Mutations in a minibinder against ribosomal protein bL21

The target is large ribosomal subunit protein bL21: MSYAVIVTGGKQYKVAEGEFLKIEKLEVATGESVTFDRVLLVANGEEVTIGAPVVAGAKVVAEVVSQGRHDKVRIIKFRRRKHHMKRMGHRQWFTEIKITGIQA

The starting minibinder has 80 residues: SAQERLQRHFEAIIRLIVRMIKRQARSASLAQIRRDAEELFDRELRRRGVAPGEVSGEALQTFQQFLDSQEEEVRALRAQ

Computed backbone of the complex, before any changes:
Amino acid sequence: MSYAVIVTGGKQYKVAEGEFLKIEKLEVATGESVTFDRVLLVANGEEVTIGAPVVAGAKVVAEVVSQGRHDKVRIIKFRRRKHHMKRMGHRQWFTEIKITGIQA
Amino acid sequence: SAQERLQRHFEAIIRLIVRMIKRQARSASLAQIRRDAEELFDRELRRRGVAPGEVSGEALQTFQQFLDSQEEEVRALRAQ
Repeated sequence: MSYAVIVTGGKQYKVAEGEFLKIEKLEVATGESVTFDRVLLVANGEEVTIGAPVVAGAKVVAEVVSQGRHDKVRIIKFRRRKHHMKRMGHRQWFTEIKITGIQA
Repeated sequence: SAQERLQRHFEAIIRLIVRMIKRQARSASLAQIRRDAEELFDRELRRRGVAPGEVSGEALQTFQQFLDSQEEEVRALRAQ
């Protein structure tokens, strides 16, 4: 089982080759490749390398699949039964990527 | 460099932890495995002369992510 942990947009993501995930928005066109060079951990079976804090020479390559927005956050009905207040929805942009390779 | 040396210490320590987790994977509780892993990590850092301040907060978070992933693997193994 191979995986890595990367940092992008101030957040950490555990990723595996072939995985699709949504991350903080990147200004990269759909269909283009992106390379992440802040890799904090690389695991390849029992061989695990943890960075101090970054694993030198490690890279994760991905393809941008889409750009989108998260759905609005909705107030759950009977939120704290005594407080039926609606919150304003907040939409956050995301970039969906497919991990195409982990290079250590 | 000092960072490369620290990374080599981490690699050696993590290797020991993976072996310990594999030995306990079918017998110890997940909570016990995690405690043992954390204790081994701290003990080995001290033995190798690594001061607490030499380990960044980001590296400590990465270690916790590693432990989370190991627990997932143990759960998957037990479900077989």

The site on the target combines hydrophobic strand residues (V5, L40, L41, V48 and I50) with a loop formed by G51, A52 and P53. Target Q12, K14, R38 and E46 offer polar and charged partners. The binder meets this surface with helices 1 and 3.

All structures here are predicted, and every effect on binding is computed from them rather than measured. Each mutant is made from, and compared with, the parent sequence, meaning the best design so far.

1. Binder T62, in helix 3, rests against target L40, L41 and I50. Is T62Y worth making? Probably not; binding is predicted to fall. The mutant cannot be placed reliably on the target, perhaps because a tyrosine ring is too large for the space that threonine occupies.

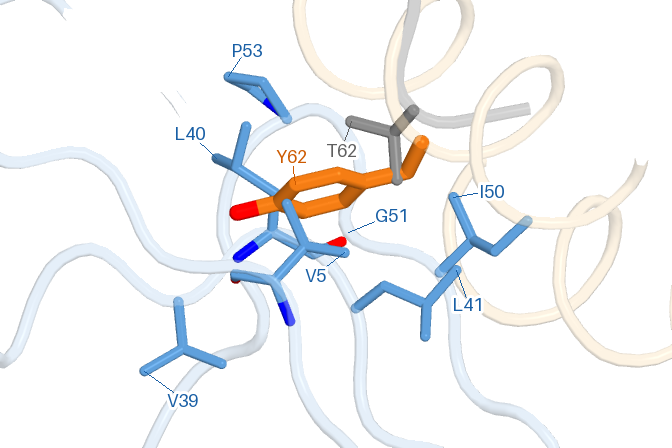
T62Y laid onto the parent's pose near target L40, L41 and I50, with the old side chain gray, the new one orange and target residues blue. Only one of the repeated predictions is pictured each time, with dashes for its possible hydrogen bonds; some don't hold up in repeat predictions, and the text doesn't count them.

2. Binder E11 touches target T49, A59 grazes G51 and P53, and S69 lies against Y3 while hydrogen bonding to K14. Do E11S, A59Q and S69D together do anything to binding? Yes, they are predicted to weaken it. No dependable arrangement of the complex emerges, and the loss cannot be assigned to any one mutation.

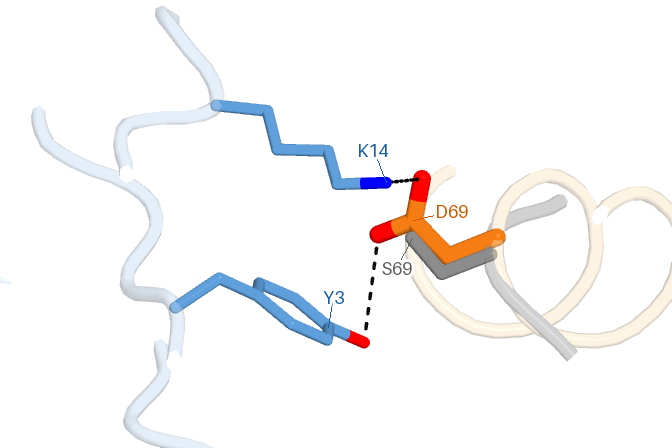
S69D with target Y3 and K14.

3. Binder Q7, in helix 1, only brushes the target from T49 to A52 and from V54 to A56. Is Q7G a worse binder than the parent sequence? Yes, it is expected to bind worse. Its position on the target is uncertain. Glycine removes the side chain and tends to destabilise helices, either of which could contribute.

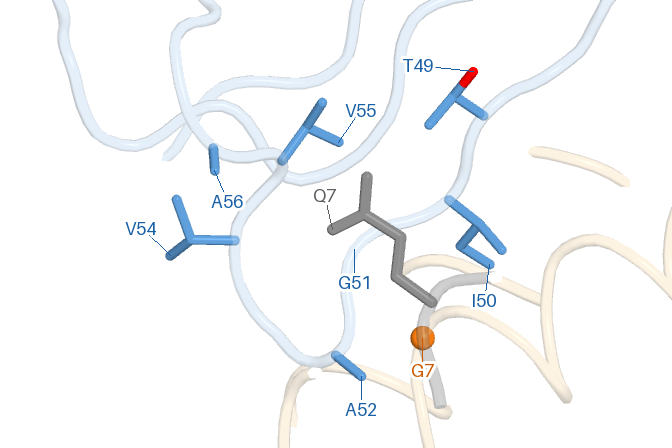
Q7G with target T49 to A52 and V54 to A56.

4. Binder E11 touches target T49, K22 forms a salt bridge with E46, and F66 sits against V48. How would you characterise the joint effect of E11L, K22H and F66H? Unfavourable: predicted binding suffers. The complex is too uncertain to read contacts from. Histidine would largely remove the charge at 22 and make 66 more polar, but neither effect is isolated.

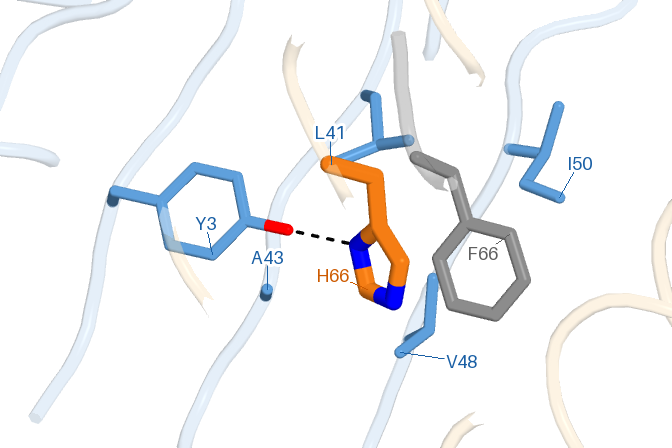
F66H among target Y3, L41, A43, V48 and I50.

5. Binder L6, in helix 1, leans on target A52. Is the L6F mutant a weaker or stronger partner? Weaker, by the prediction. It finds no convincing placement, which suggests that a rigid ring fits against this loop less easily than leucine does.

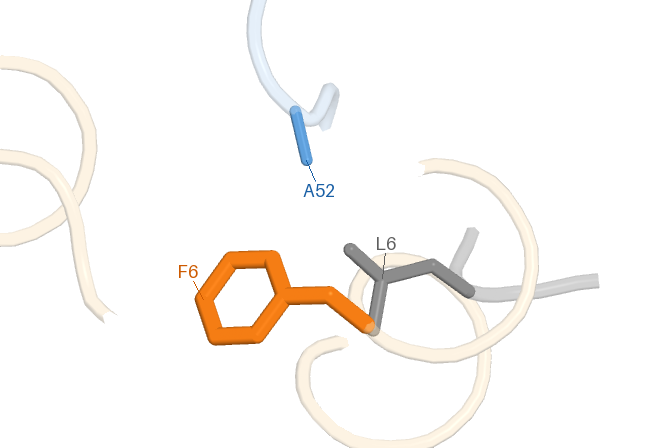
L6F beside target A52.

6. Binder I14, in helix 1, contacts target V48 and I50. Is a change as small as I14L worth it? Probably, yes. A large gain in binding is predicted, and this mutant becomes the parent sequence. L14 keeps both contacts and adds T49. Elsewhere, binder Q7 gains a hydrogen bond to the target's A56 backbone and binder R15 a salt bridge with target E47, while binder Q61 loses its bond to target Q12. Moving the side chain's branch farther from the backbone may let helix 1 settle better along the strand.

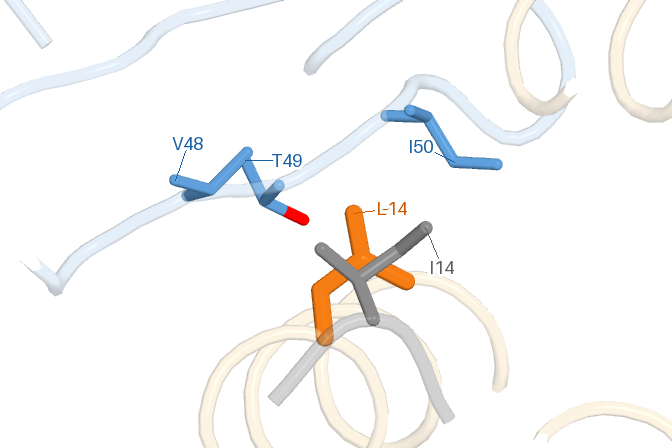
I14L with target V48, T49 and I50.

7. Binder E58, in helix 3, forms a salt bridge with target R38 and touches P53. Does E58K affect binding at all? Yes, it greatly weakens predicted binding. No reliable complex results. A likely reason is that the charge reversal turns attraction to R38 into repulsion.

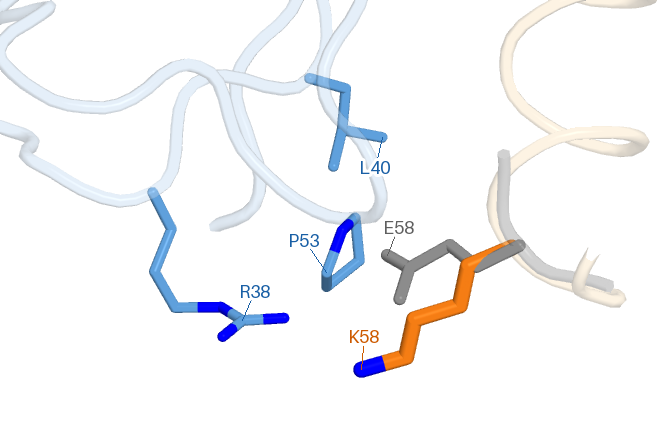
E58K with target R38, L40 and P53.

8. Binder A59, in helix 3, scarcely reaches target I50 and G51. Does A59I make a worse binder than the parent sequence? Yes, it is predicted to bind worse. I59 now presses on target A52 and P53, while binder Q3 stops packing against A52. In this setting, the added bulk may disturb how helix 1 meets the same loop.

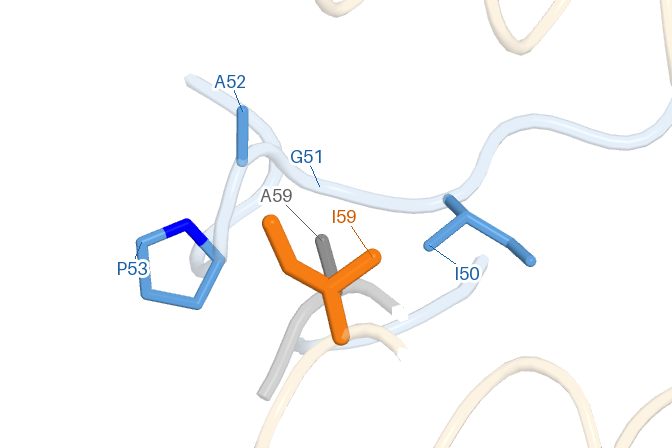
A59I with target I50, G51, A52 and P53.

9. Binder T62 sits among target L40, L41 and I50, all hydrophobic. How would you describe the effect of T62L? Strongly unfavourable: computed binding drops sharply. L62 keeps L40 and L41 but trades I50 for V5. Helix 1 contacts change too: binder Q7 and E11 gain target A52 and I50 respectively, but L6 loses A52, F10 loses G51, and Q7 loses its bond to A56. The larger side chain may shift the whole binder, despite its suitably hydrophobic character.

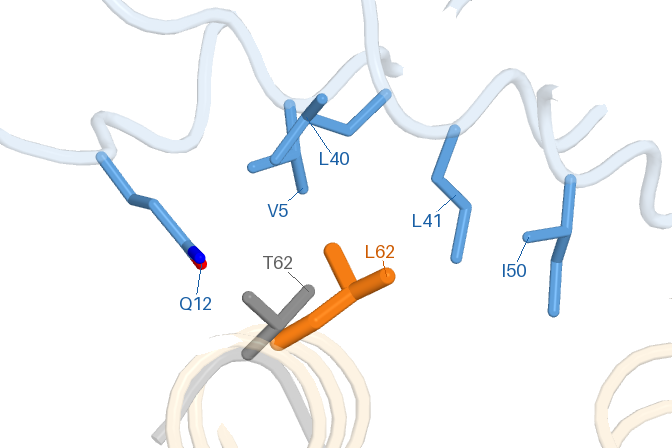
T62L with target V5, Q12, L40, L41 and I50, the old binder laid onto the new pose.

10. Binder L6 still rests on target A52 in the parent sequence carrying L14. Does L6F give a weaker or stronger partner here? Much weaker, the prediction suggests. Again the binder has no well-defined placement, so the ring appears to suit this position poorly in either background.

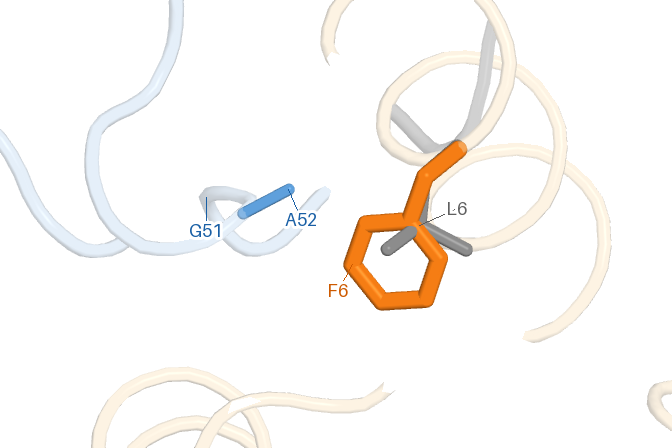
L6F laid onto the parent's pose beside target G51 and A52.

11. Binder E11, in helix 1, lies against target T49. Is E11Q worth making? Probably, yes. A gain in binding is predicted, and the mutation joins the parent sequence. Q11 only skims target E47, V48 and T49. Binder R19 gains contact with target E46, and binder Q3 no longer packs against target A52. Removing a negative charge near E47 may help. Serine and leucine also removed it in mutants 2 and 4, but their companion mutations obscure the comparison.

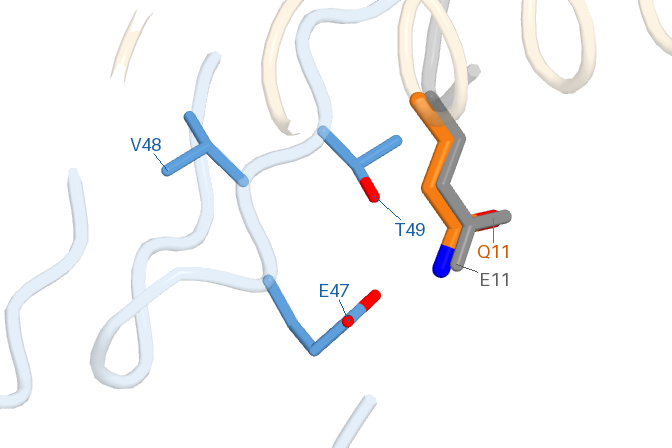
E11Q with target E47, V48 and T49.

12. Binder F10, in helix 1, covers target I50, G51 and A52. Does F10L do anything to binding? Yes, it is predicted to weaken it greatly. L10 retains only I50. Binder L6 loses target A52, and binder Q7 leaves V55 and A56 to hydrogen bond with the I50 backbone. Binder E58 gains a salt bridge with target R38 and a backbone hydrogen bond to Q12, but these apparently cannot make up for the reduced coverage of the loop.

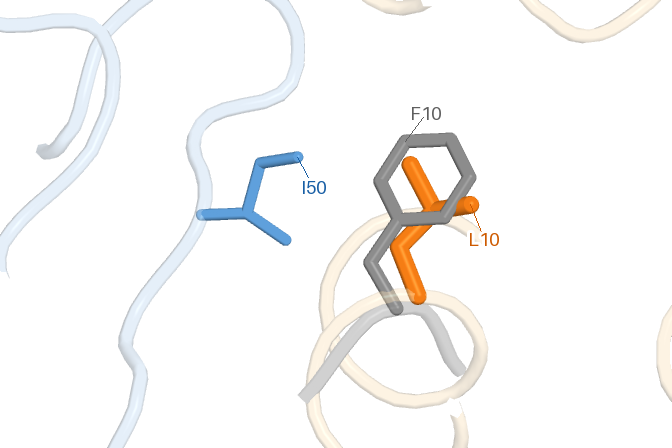
F10L beside target I50, the old binder laid onto the new pose.

13. With Q11 in place, binder A59 still hardly meets target I50 and G51. Is the binder worse after A59I this time? Yes, it is expected to bind worse. I59 contacts target P53. Binder Q7 moves from target V55 and A56 to I50 and G51, binder Q11 bonds to the V48 backbone, and binder L6 loses A52. As before, bulk at 59 seems to unsettle helix 1 in a parent sequence that has F10.

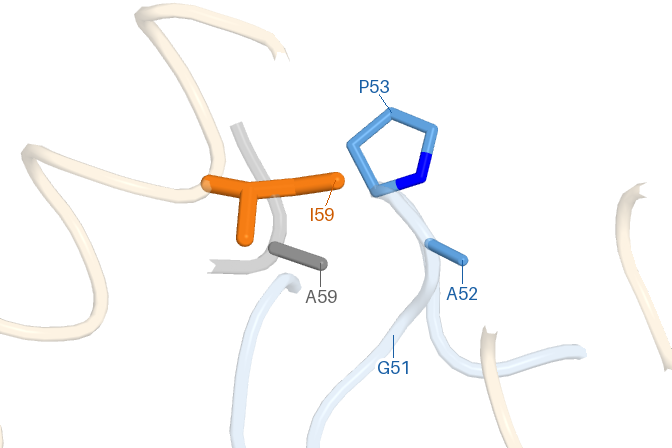
A59I with target G51, A52 and P53.

14. Binder Q3 hydrogen bonds to the target's A52 backbone, R19 forms a salt bridge with E46, and T62 contacts L40, L41 and I50. How would you characterise Q3W, R19H and T62F together? Very unfavourable: modelled binding suffers badly. No trustworthy complex is obtained. The ring at 62 recalls T62Y, but the other mutations also put polar contacts at risk, so the cause remains open.

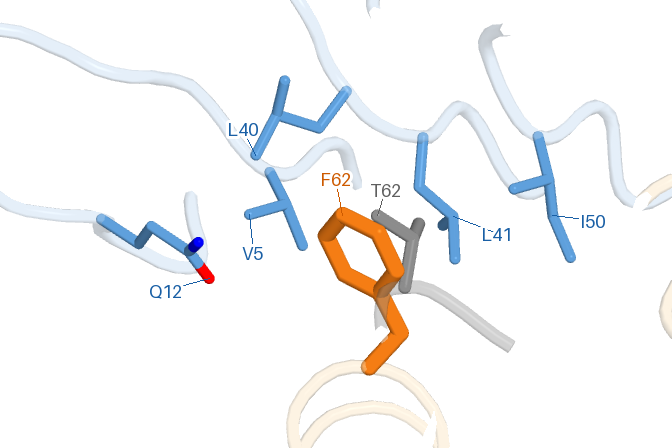
T62F among target V5, Q12, L40, L41 and I50.

15. Binder F10 covers target I50 to A52, A59 lies at the fringe of I50 and G51, and Q65 hydrogen bonds to Q12. Is the mutant with F10L, A59I and Q65I a weaker or stronger partner? Stronger, by the prediction, and all three mutations enter the parent sequence. L10 makes only glancing contact, I59 rests on target A52 and P53, and I65 on V5 and Q12. Binder Q7 shifts from target V55 and A56 to I50 and G51, binder K22 gains contact with E46, and binder L14 loses V48. F10L and A59I each hurt alone, so context matters. The smaller residue at 10 may make room for the larger one at 59, or packing by I65 may outweigh their costs; no mutant separates these explanations.

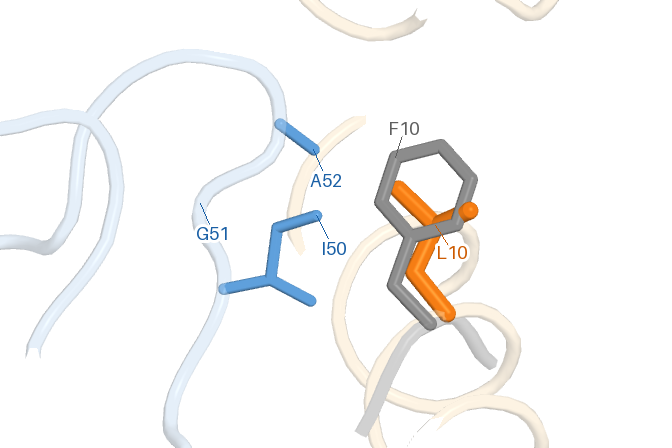
F10L with target I50, G51 and A52, the old binder laid onto the new pose.

16. Binder V18, in helix 1, just reaches target E46 and V48. Is V18L worth it? Not for binding; little or no change is expected, and the parent sequence keeps valine. The longer L18 does settle against V48, but the contacts do not explain why this brings no benefit.

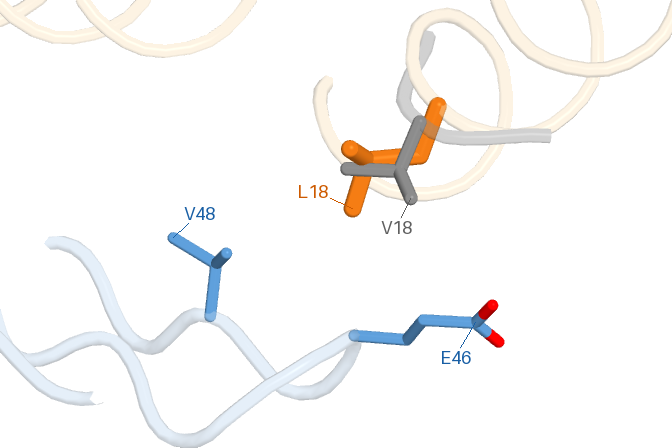
V18L with target E46 and V48.

17. Binder T62 now contacts target V5, L40 and L41 and hydrogen bonds to Q12. Binder F66 lies against target L41 and V48, and binder E73 grazes M1. Do T62S, F66D and E73D together alter binding? Yes, they are predicted to weaken it greatly. The binder cannot be positioned with confidence. Placing a charge against hydrophobic residues at 66 and removing a methyl group at 62 are plausible causes, though neither is tested alone.

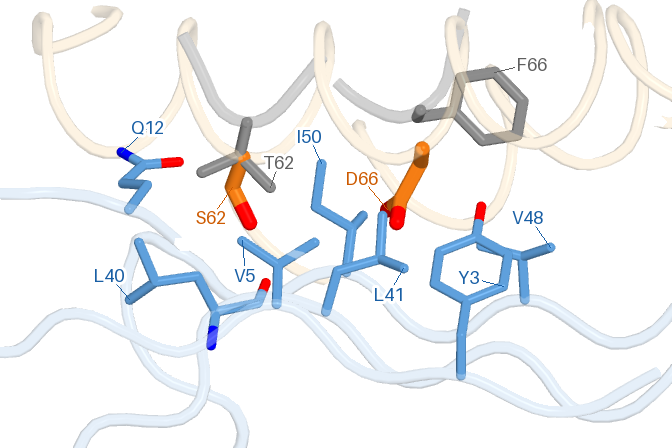
T62S and F66D laid onto the parent's pose near target V5, Q12, L40, L41 and V48.

The best design of the series is mutant 15, which carries F10L, E11Q, I14L, A59I and Q65I. It is predicted to bind far better than the start, with a confidently modelled interface.

Its sequence is: SAQERLQRHLQAILRLIVRMIKRQARSASLAQIRRDAEELFDRELRRRGVAPGEVSGEILQTFQIFLDSQEEEVRALRAQ

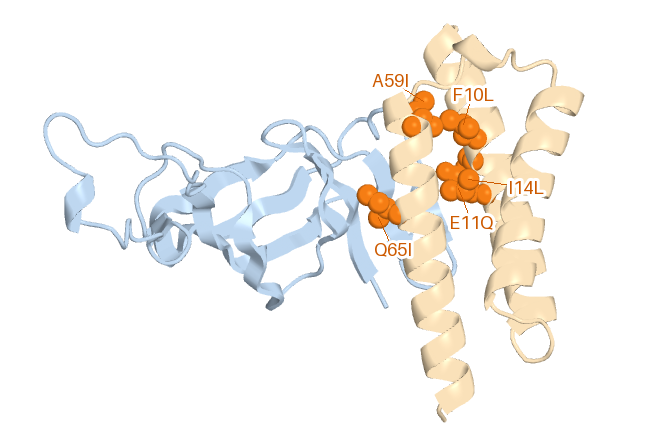
The whole final complex, with the target pale blue, the binder pale orange and the side chains that differ from the start as orange spheres.

Against this target, the predictions favour closely fitted hydrophobic side chains flanked by polar partners. In binder helix 1, they favour leucine at 6 against target A52, leucine at 14 against I50, and glutamines at 7 and 11, which in the final model hydrogen bond to the target backbone at V48 and I50.

In helix 3, they favour a compact threonine at 62, which contacts target V5, L40 and L41 while bonding to Q12, with the hydrophobic F66 covering target L41 and V48. Isoleucines at binder positions 59 and 65 are supported only as a set with leucine at 10. Around this core, the binder's acidic E58 and E72 pair with target R38 and K14, its basic K22 pairs with E46, and its Q61 and S69 hydrogen bond to Q12 and K14.

The predictions disfavour phenylalanine at 6, glycine at 7, a positive charge at 58, larger residues at 62, and either F10L or A59I alone. Polar replacements for F66 also look risky, though that evidence comes only from combined mutations.